The binder covered an exposed strand edge and the neighbouring, largely hydrophobic helical surface of its target, the 2-isopropylmalate synthase LeuA allosteric (dimerisation) domain-containing protein from Alphaproteobacteria. All structures and changes in binding described here were computed, not measured.

Target sequence: MPPEAVGNRRRVMVSDQGGKANFLAELKRRGIDVPRDDHRLDALISVVKEREAEGYAYEGADASFELLARKMLHGLPEFFNVTSFRCMVERRFDANGQLKTVSEAIVKVMVEGEEKMSVAEGHGPVNALDIALRKDLGKFQSEIADMELADFKVRILNGGTEAITRVLIESHDGTGARWWTVGVSENIIDASFQALMDSIVYKLMKNRDMAGLVAAE

Starting minibinder, 69 residues: HPLKPGMKRLKVHIELELLDVGLPMEAVVELDYPKTASMSEVEEMLIEATFPAQAEFERRVEAKRRAMQ

The predicted pose of the binder on its target:
Amino acid sequence: MPPEAVGNRRRVMVSDQGGKANFLAELKRRGIDVPRDDHRLDALISVVKEREAEGYAYEGADASFELLARKMLHGLPEFFNVTSFRCMVERRFDANGQLKTVSEAIVKVMVEGEEKMSVAEGHGPVNALDIALRKDLGKFQSEIADMELADFKVRILNGGTEAITRVLIESHDGTGARWWTVGVSENIIDASFQALMDSIVYKLMKNRDMAGLVAAE
Amino acid sequence: HPLKPGMKRLKVHIELELLDVGLPMEAVVELDYPKTASMSEVEEMLIEATFPAQAEFERRVEAKRRAMQ
């Protein structure tokens, strides 16, 4: 078992047992087989190191790691891909003269090879972004309806001129599965939405894995 | 305090650190939310629950920097 179970410290990244051995062991635990001399493995290791330098903590975010690895090693099914998003918070007076805060979002997403754009209002920015995204998900919405938050962790680092926010979320579903995802940004809203998007994609991917396993038997 | 019917409770774990002086702060905030809330609605509530801890952390950082000068 790797001795570096303390997440998010940069000095304990992937390194103390030669890096590649740790990656291969983790990939094996996730059912991902890749030759040690595969150039895509080398590329994956480089990307993970680069992201951890930006504040990601993949030892604490098993689902986000698996998604990155599958994307780079085998390709990932194209459920959806958010290509851009905007959100804004507006304060306006309602019909009764009371001040109301409104969150609005615009999302551009690729779903099943088609680019779509939707807008929504929500309770807050992340909720508005989620609603906008889900307008374009179609059949995928029902597959994720049983997802719930199980845990939420925020680390905010103030060093030098920029703060970095890392959000870790644990999700669970009606099957009893639990998984962690991560987002990193100078903005907690963006970091939170990143982690949410990964959680959704992971759920959709795992549904396909279970279907494939059953079909192979 | 007891949980109202139709609600769930989740703990928010917040870690804040000023890297140049090693000033760590941890906070745990309890959030009660409706069982019917969507995942993104709960996540939004959790984000908002971090704001008081961030403000308190900023106050402590400023006080520490004044004491060091």
């Amino acid at each position: 078992m790797p001795p570096e179970a303390v997440g998010n410290r940069r000095r304990v990244m992937v390194s103390d047992q030669g890096g590649k051995a740790n990656f291969l062991a983790e990939l094996k635990r996730r059912g991902i087989d890749v030759p040690r001399d595969d150039h895509r493995l080398d590329a994956l290791i480089s990307v993970v190191k680069e992201r951890e330098a930006e504040g990601y903590a993949y030892e604490g975010a098993d689902a986000s790691f698996e998604l990155l690895a599958r994307k780079m090693l085998h390709g990932l099914p194209e459920f959806f891909n958010v290509t851009s998003f905007r959100c804004m918070v507006e304060r306006r007076f309602d019909a009764n003269g009371q001040l109301k805060t409104v969150s609005e979002a615009i999302v551009k997403v690729m779903v099943e090879g088609e680019e779509k754009m939707s807008v929504a209002e929500g309770h807050g920015p992340v909720n508005a972004l989620d609603i906008a995204l889900r307008k374009d998900l179609g059949k995928f919405q029902s597959e994720i309806a049983d997802m719930e938050l199980a845990d939420f962790k925020v680390r905010i680092l103030n060093g030098g001129t920029e703060a970095i926010t890392r959000v870790l979320i644990e999700s669970h579903d009606g099957t009893g599965a639990r998984w962690w995802t991560v987002g990193v940004s100078e903005n907690i809203i963006d970091a939170s939405f990143q982690a949410l998007m990964d959680s959704i994609v992971y759920k959709l991917m795992k549904n396909r894995d279970m279907a494939g396993l059953v079909a192979a038997e | 305090h007891p949980l109202k019917p139709g609600m769930k409770r989740l703990k928010v774990h917040i870690e804040l650190e000023l890297l140049d002086v090693g000033l760590p702060m941890e906070a745990v905030v309890e959030l009660d939310y409706p069982k019917t809330a969507s995942m993104s609605e709960v996540e939004e509530m959790l984000i908002e629950a971090t704001f008081p801890a961030q403000a308190e952390f900023e106050r402590r950082v400023e006080a520490k920097r004044r004491a060091m000068q």

The binder's first strand paired with the target's edge, its His13, Glu15, Glu17 and the following loop's Leu19 making backbone hydrogen bonds to target Phe152, Val154, Ile156 and Asn158. Its first helix lay alongside, covering target Val126, Leu149, Ile188 and Leu196. Below, residues numbered above 100 always belong to the target, and the rest to the binder. Each variant was made from, and compared with, the best design so far, called the parent.

## Variant 1: L18T and E44W

Together, L18T and E44W gave a large predicted loss of binding. In the parent, strand residue Leu18 rested against target Asn158, while helix residue Glu44 lay against Gly124 and hydrogen-bonded to the backbone of Val126 and Asn127. The variant could not be placed reliably on the target, so its contacts were unknown. A bulky indole may have fitted poorly where a carboxylate had accepted backbone hydrogen bonds, but neither edit was tested alone. Both were dropped.

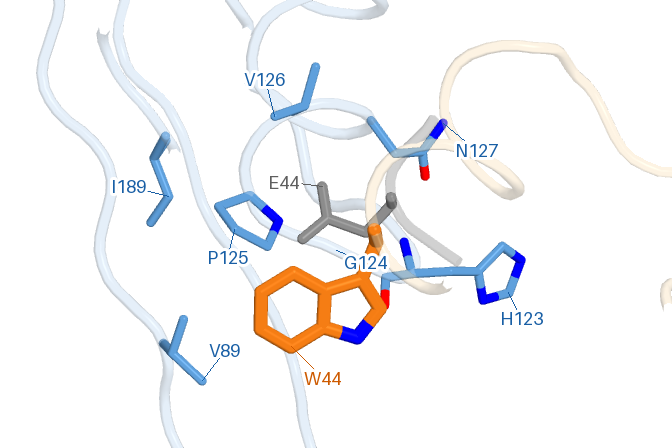
E44W near target Gly124, Val126 and Asn127, with the old side chain gray, the new one orange and target residues blue. Dashes in these pictures mark polar contacts in a single prediction; the text follows the consensus of the predictions, so the two can differ.

## Variant 2: L46A

With L46A, the binder was predicted to bind far more tightly. Leu46, on the first helix, had touched target Leu149 and Phe152; alanine touched only Phe152, and binder His13 gained a hydrogen bond to Asp151. Leucine may have crowded the interface, so that trimming it let helix and strand settle together. This variant became the parent.

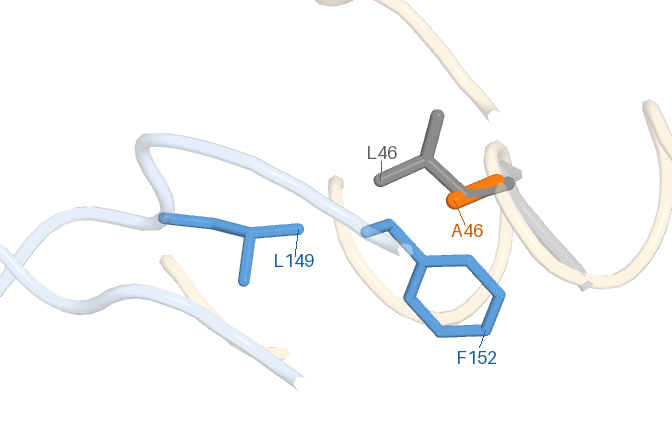
L46A beside target Leu149 and Phe152.

## Variant 3: L10M and E41S

Predicted binding held steady with L10M and E41S. On the strand, methionine kept leucine's contacts with target Leu149 and Asp151 and traded Ala150 for Phe152. On the helix, serine lost glutamate's hydrogen bond to target His123 and only grazed that residue, suggesting the bond contributed little. Neither edit was kept.

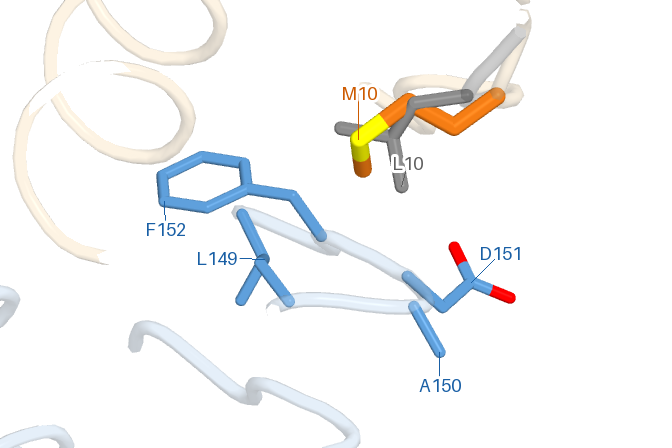
L10M along target Leu149, Ala150, Asp151 and Phe152.

## Variant 4: V12I and L18W

The strand edits V12I and L18W were expected to leave affinity about the same. Binder position 12 still met target Phe152, and position 18 still met Asn158. The larger side chains found no new partners, and the parent stayed.

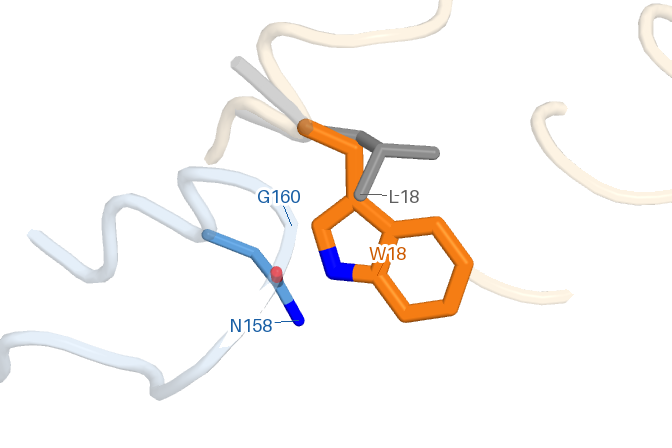
L18W near target Asn158 and Gly160.

## Variant 5: I47R

I47R was predicted to diminish binding. From the helix, Ile47 had nestled among target Val126, Phe152, Ile188, Ile189 and Ser192, whereas arginine reached only the isoleucines. This mostly nonpolar patch probably suited a compact, branched hydrocarbon better than a long side chain whose charge is costly to remove from water. Isoleucine was retained.

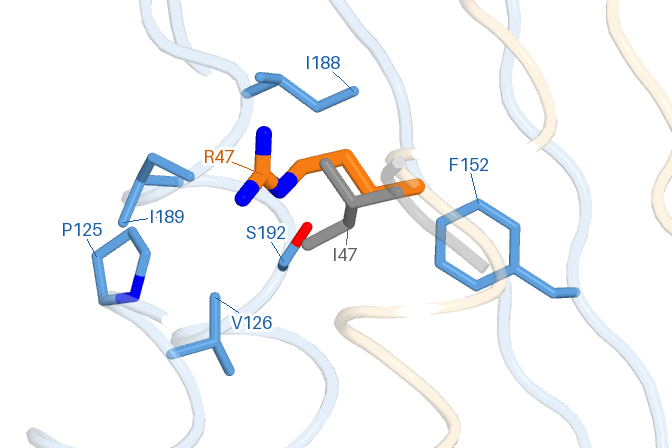
I47R among target Val126, Phe152, Ile188, Ile189 and Ser192.

## Variant 6: L18N and E43M

Combining L18N with E43M was predicted to boost binding. On the helix, Glu43 had held a charge against target Phe152 and Ser192. Methionine kept the Ser192 contact and reached the nonpolar Val126, Leu149, Ile169 and Leu196. On the strand, Asn18 made less contact with target Asn158 than leucine had, while nearby binder Asp20 gained contact with Gly159 and a hydrogen bond to the Gly160 backbone. Binder Ile47 lost touch with Ser192.

Filling a greasy pocket with a flexible, uncharged side chain was a plausible explanation, though the loop may also have contributed and the edits were not separated. Both were carried into the new parent.

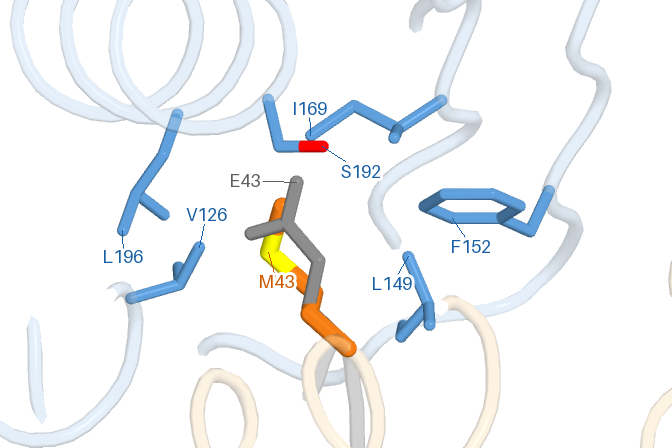
E43M among target Val126, Leu149, Phe152, Ile169, Ser192 and Leu196.

## Variant 7: S40G and E44D

The helix edits S40G and E44D made little difference to predicted affinity. Glycine gave up serine's hydrogen bonds to target Asn127 and Asp130, although binder Ser38 picked up a bond to Asn127. Aspartate preserved glutamate's bonds to the Val126 and Asn127 backbone, suggesting that a shorter carboxylate could do the same job. The parent was unchanged.

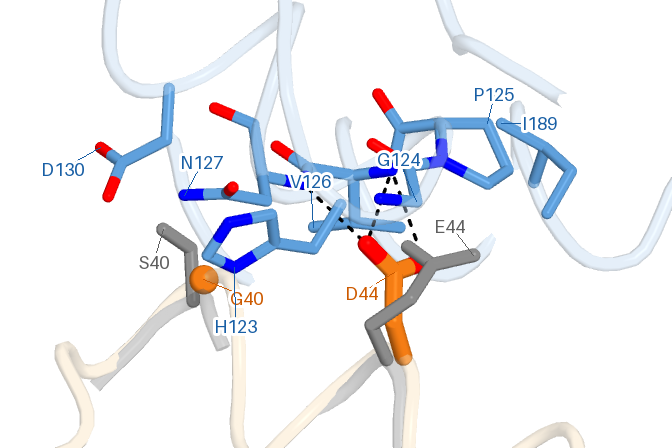
E44D and S40G near target Gly124, Pro125, Val126, Asn127 and Asp130.

## Variant 8: M39Y and M43L

A variant carrying M39Y and M43L on the helix was predicted to bind about as tightly as the parent. Tyr39 kept methionine's contacts with target Met147, Glu148, Leu149 and Leu196, adding Ile169 and a hydrogen bond to Ser171. Leu43 still met Val126, Leu149 and Leu196, but exchanged Ile169 and Ser192 for Phe152. The pocket appeared to accept either aliphatic side chain at position 43. Neither edit was adopted.

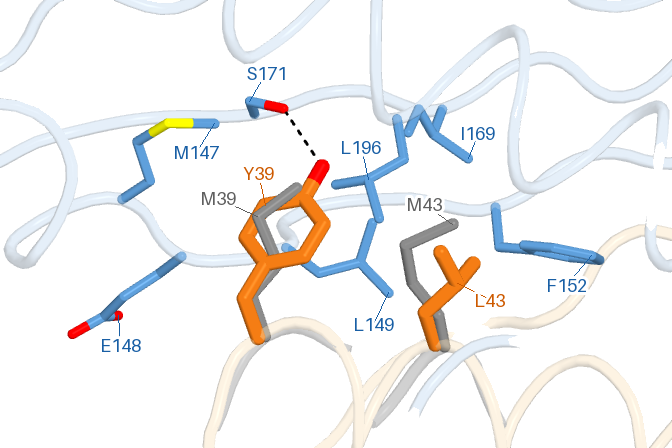
M39Y and M43L against target Met147, Leu149, Phe152, Ser171 and Leu196.

## Variant 9: H13E

H13E produced no clear predicted gain or loss. Glutamate replaced histidine's hydrogen bond to target Asp151 with a close approach of negative charges, yet the backbone bonds to Phe152 and Val154 survived. Strand pairing probably mattered more here than the side chain, and neighbouring target Lys153 may have softened the repulsion. His13 stayed.

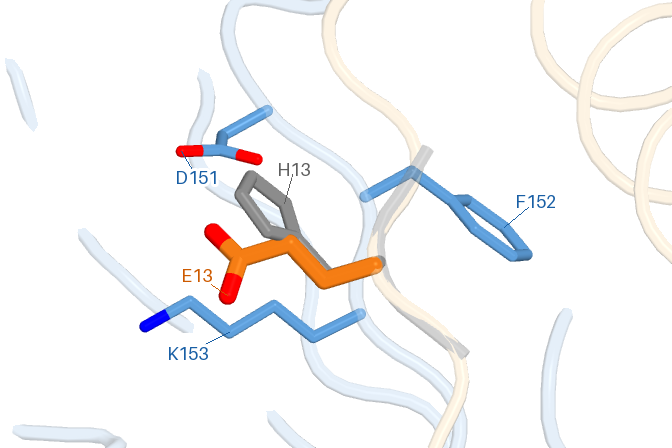
H13E opposite target Asp151, Phe152 and Lys153.

## Variant 10: A27V and M39Y

Pairing A27V with M39Y left computed binding essentially level. Position 27, on the binder's second strand, had no consistent contact with the target as either residue. Tyr39 again covered methionine's patch and hydrogen-bonded to target Ser171, while binder Met43 gained contact with Phe152. Both edits were set aside.

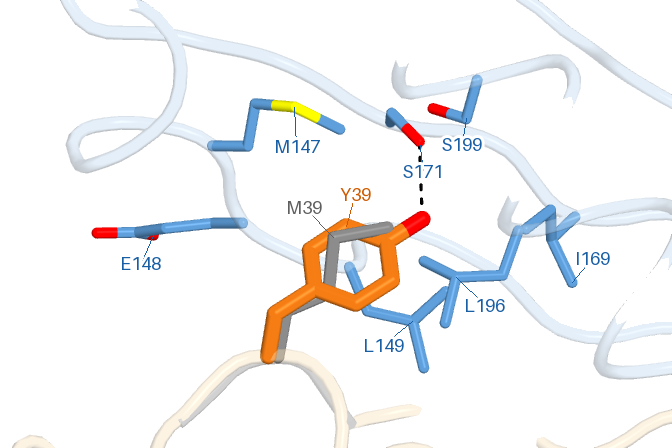
M39Y near target Met147, Glu148, Leu149, Ser171 and Leu196.

## Variant 11: M39Y

On its own, M39Y was expected neither to enhance nor to reduce affinity. Tyrosine added target Ile169 and the Ser171 hydrogen bond to methionine's contacts. Burying a hydroxyl means giving up its bonds to water, which may explain why the extra interaction brought no net benefit. The result also argued against a hidden gain from tyrosine in the earlier pairs. Met39 remained.

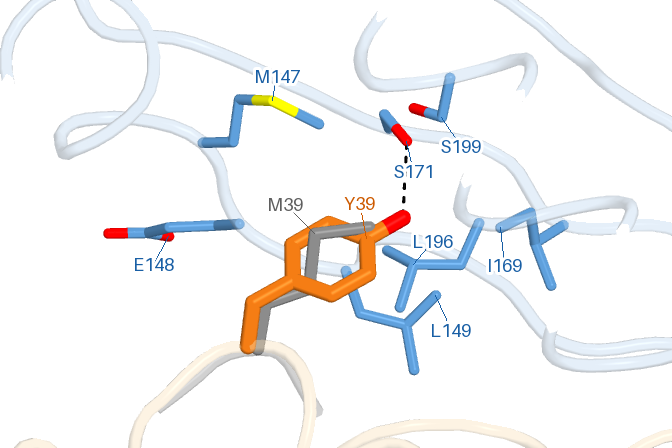
M39Y beside target Leu149, Ile169, Ser171 and Leu196.

## Variant 12: S40L and I47Y

With S40L and I47Y on its helix, the binder was predicted to bind more weakly. Leu40 exchanged serine's hydrogen bonds for packing against target Val126, Leu129, Asp130 and Leu196. Tyr47 kept Ile188 and added Ile189 but lost Val126 and Phe152, much as arginine had. Elsewhere, binder Glu41 let go of target His123.

Since glycine had been tolerated at position 40, losing serine's bonds was unlikely to be the whole cause. Excess bulk at either position could have been responsible, and both edits were discarded.

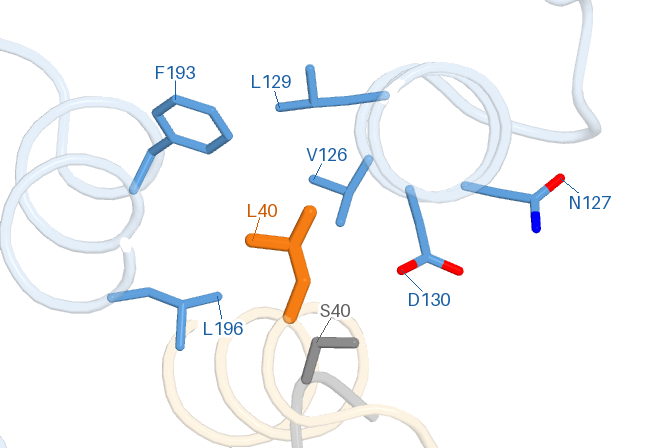
S40L among target Val126, Asn127, Leu129, Asp130 and Leu196.

## Variant 13: D20N

The loop edit D20N had no appreciable effect on predicted binding. Asparagine stayed against target Gly159 but lacked aspartate's hydrogen bond to the Gly160 backbone. That bond therefore seemed dispensable, and an unlikely source of the predicted gain in variant 6. The parent kept Asp20.

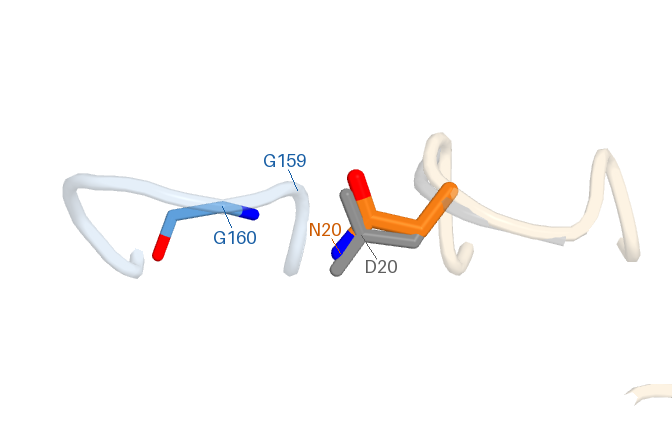
D20N next to target Gly159 and Gly160.

## Variant 14: E17H

Modelled affinity was about the same after E17H. Histidine still lay against target Arg155 and Leu157 and kept the backbone bonds to Ile156 and Asn158, but the salt bridges from binder positions 17 and 15 to Arg155 disappeared. Ion pairs exposed to water often contribute little, which may have been the case along this strand. The edit was not kept.

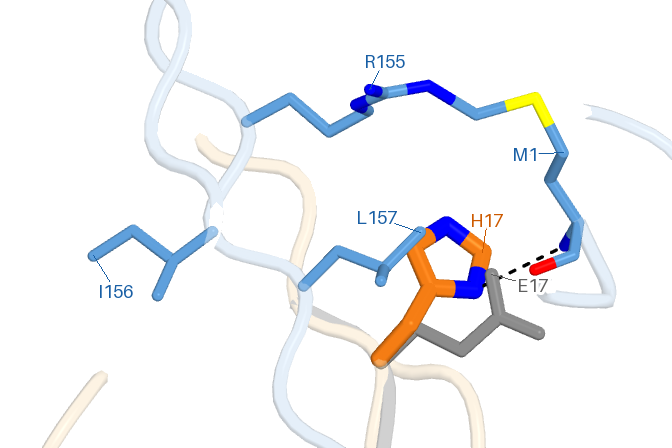
E17H across from target Arg155, Ile156 and Leu157.

## Variant 15: E15D and L16F

The adjacent strand edits E15D and L16F were predicted to leave binding much as it was. Aspartate lost glutamate's salt bridge to target Arg155 while preserving the backbone pairing, and phenylalanine leaned on Ile156 as leucine had. Binder Leu10 lost contact with Leu149 and Ala150, and His13 lost its bond to Asp151. Again the strand seemed tolerant as long as its backbone stayed paired. The parent stood.

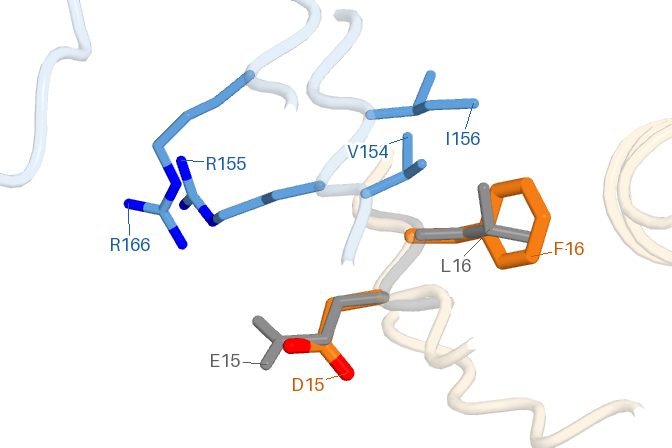
E15D and L16F near target Val154, Arg155, Ile156 and Arg166.

## Variant 16: Q54M

Q54M was neutral for predicted affinity. Farther along the binder's helix, glutamine and methionine both touched target Ile156. Unlike the methionine at position 43, this one reached no additional nonpolar residues, and it was not carried forward.

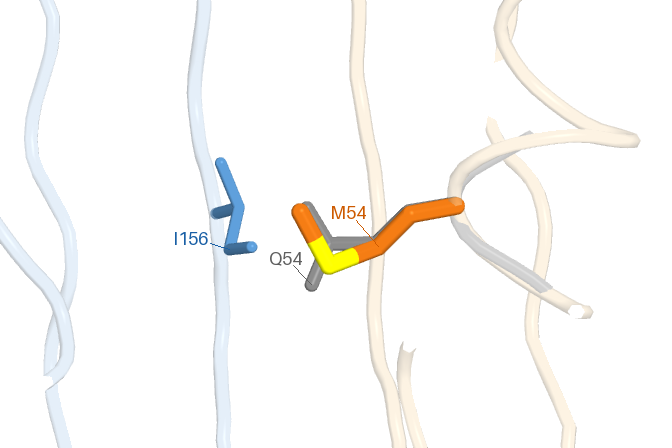
Q54M beside target Ile156.

## Variant 17: V12F and S40N

V12F with S40N was expected to reduce affinity. On the strand, phenylalanine made fuller contact with target Phe152, which valine had only brushed. On the helix, asparagine kept serine's hydrogen bonds to Asn127 and Asp130 but no longer packed against Asn127. Binder Leu10 and His13 lost the same contacts as in the neutral variant 15, so the contacts did not readily explain the outcome. Crowding by either larger residue was possible, and neither was kept.

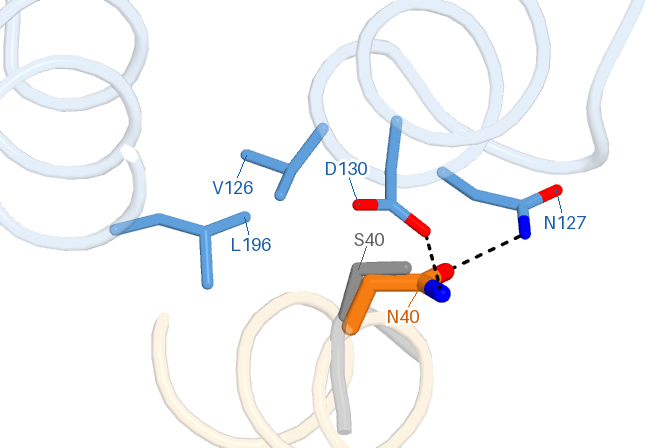
S40N near target Val126, Asn127, Asp130 and Leu196.

## The final design

The best design was variant 6, which carried L18N, E43M and L46A. It had a confidently modelled interface and was predicted to bind far more tightly than the start.

Final sequence: HPLKPGMKRLKVHIELENLDVGLPMEAVVELDYPKTASMSEVMEMAIEATFPAQAEFERRVEAKRRAMQ

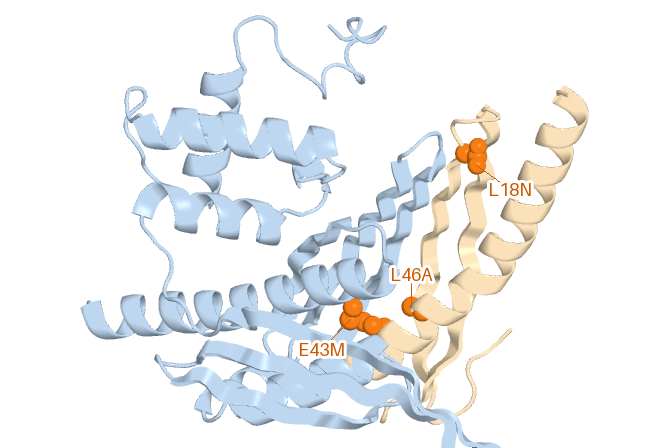
The final complex, with the target pale blue, the binder pale orange and the side chains changed by L18N, E43M and L46A as orange spheres.

The predictions favored a binder that paired with the target's edge from Phe152 to Asn158, using the backbone of positions 13, 15, 17 and 19. Side chains at 13, 15 and 17 could vary, and the salt bridges to Arg155 appeared optional.

The helix was more demanding. The predictions favored a small alanine over leucine at position 46, facing target Phe152, and a branched hydrophobic isoleucine at 47, against Val126 and Ile188. Position 43 appeared to prefer methionine or leucine to glutamate, although it was only edited in pairs. Methionine or tyrosine served at 39, a small serine or glycine at 40, and either carboxylate at 44, where it bonded to the target backbone.

The clearest things to avoid were leucine at 46 and arginine at 47. Paired edits also cast suspicion on tyrosine at 47, tryptophan at 44, threonine at 18, phenylalanine at 12 and larger residues at 40. Overall, predicted binding seemed to depend more on matching each side chain's size and polarity to its site than on adding contacts.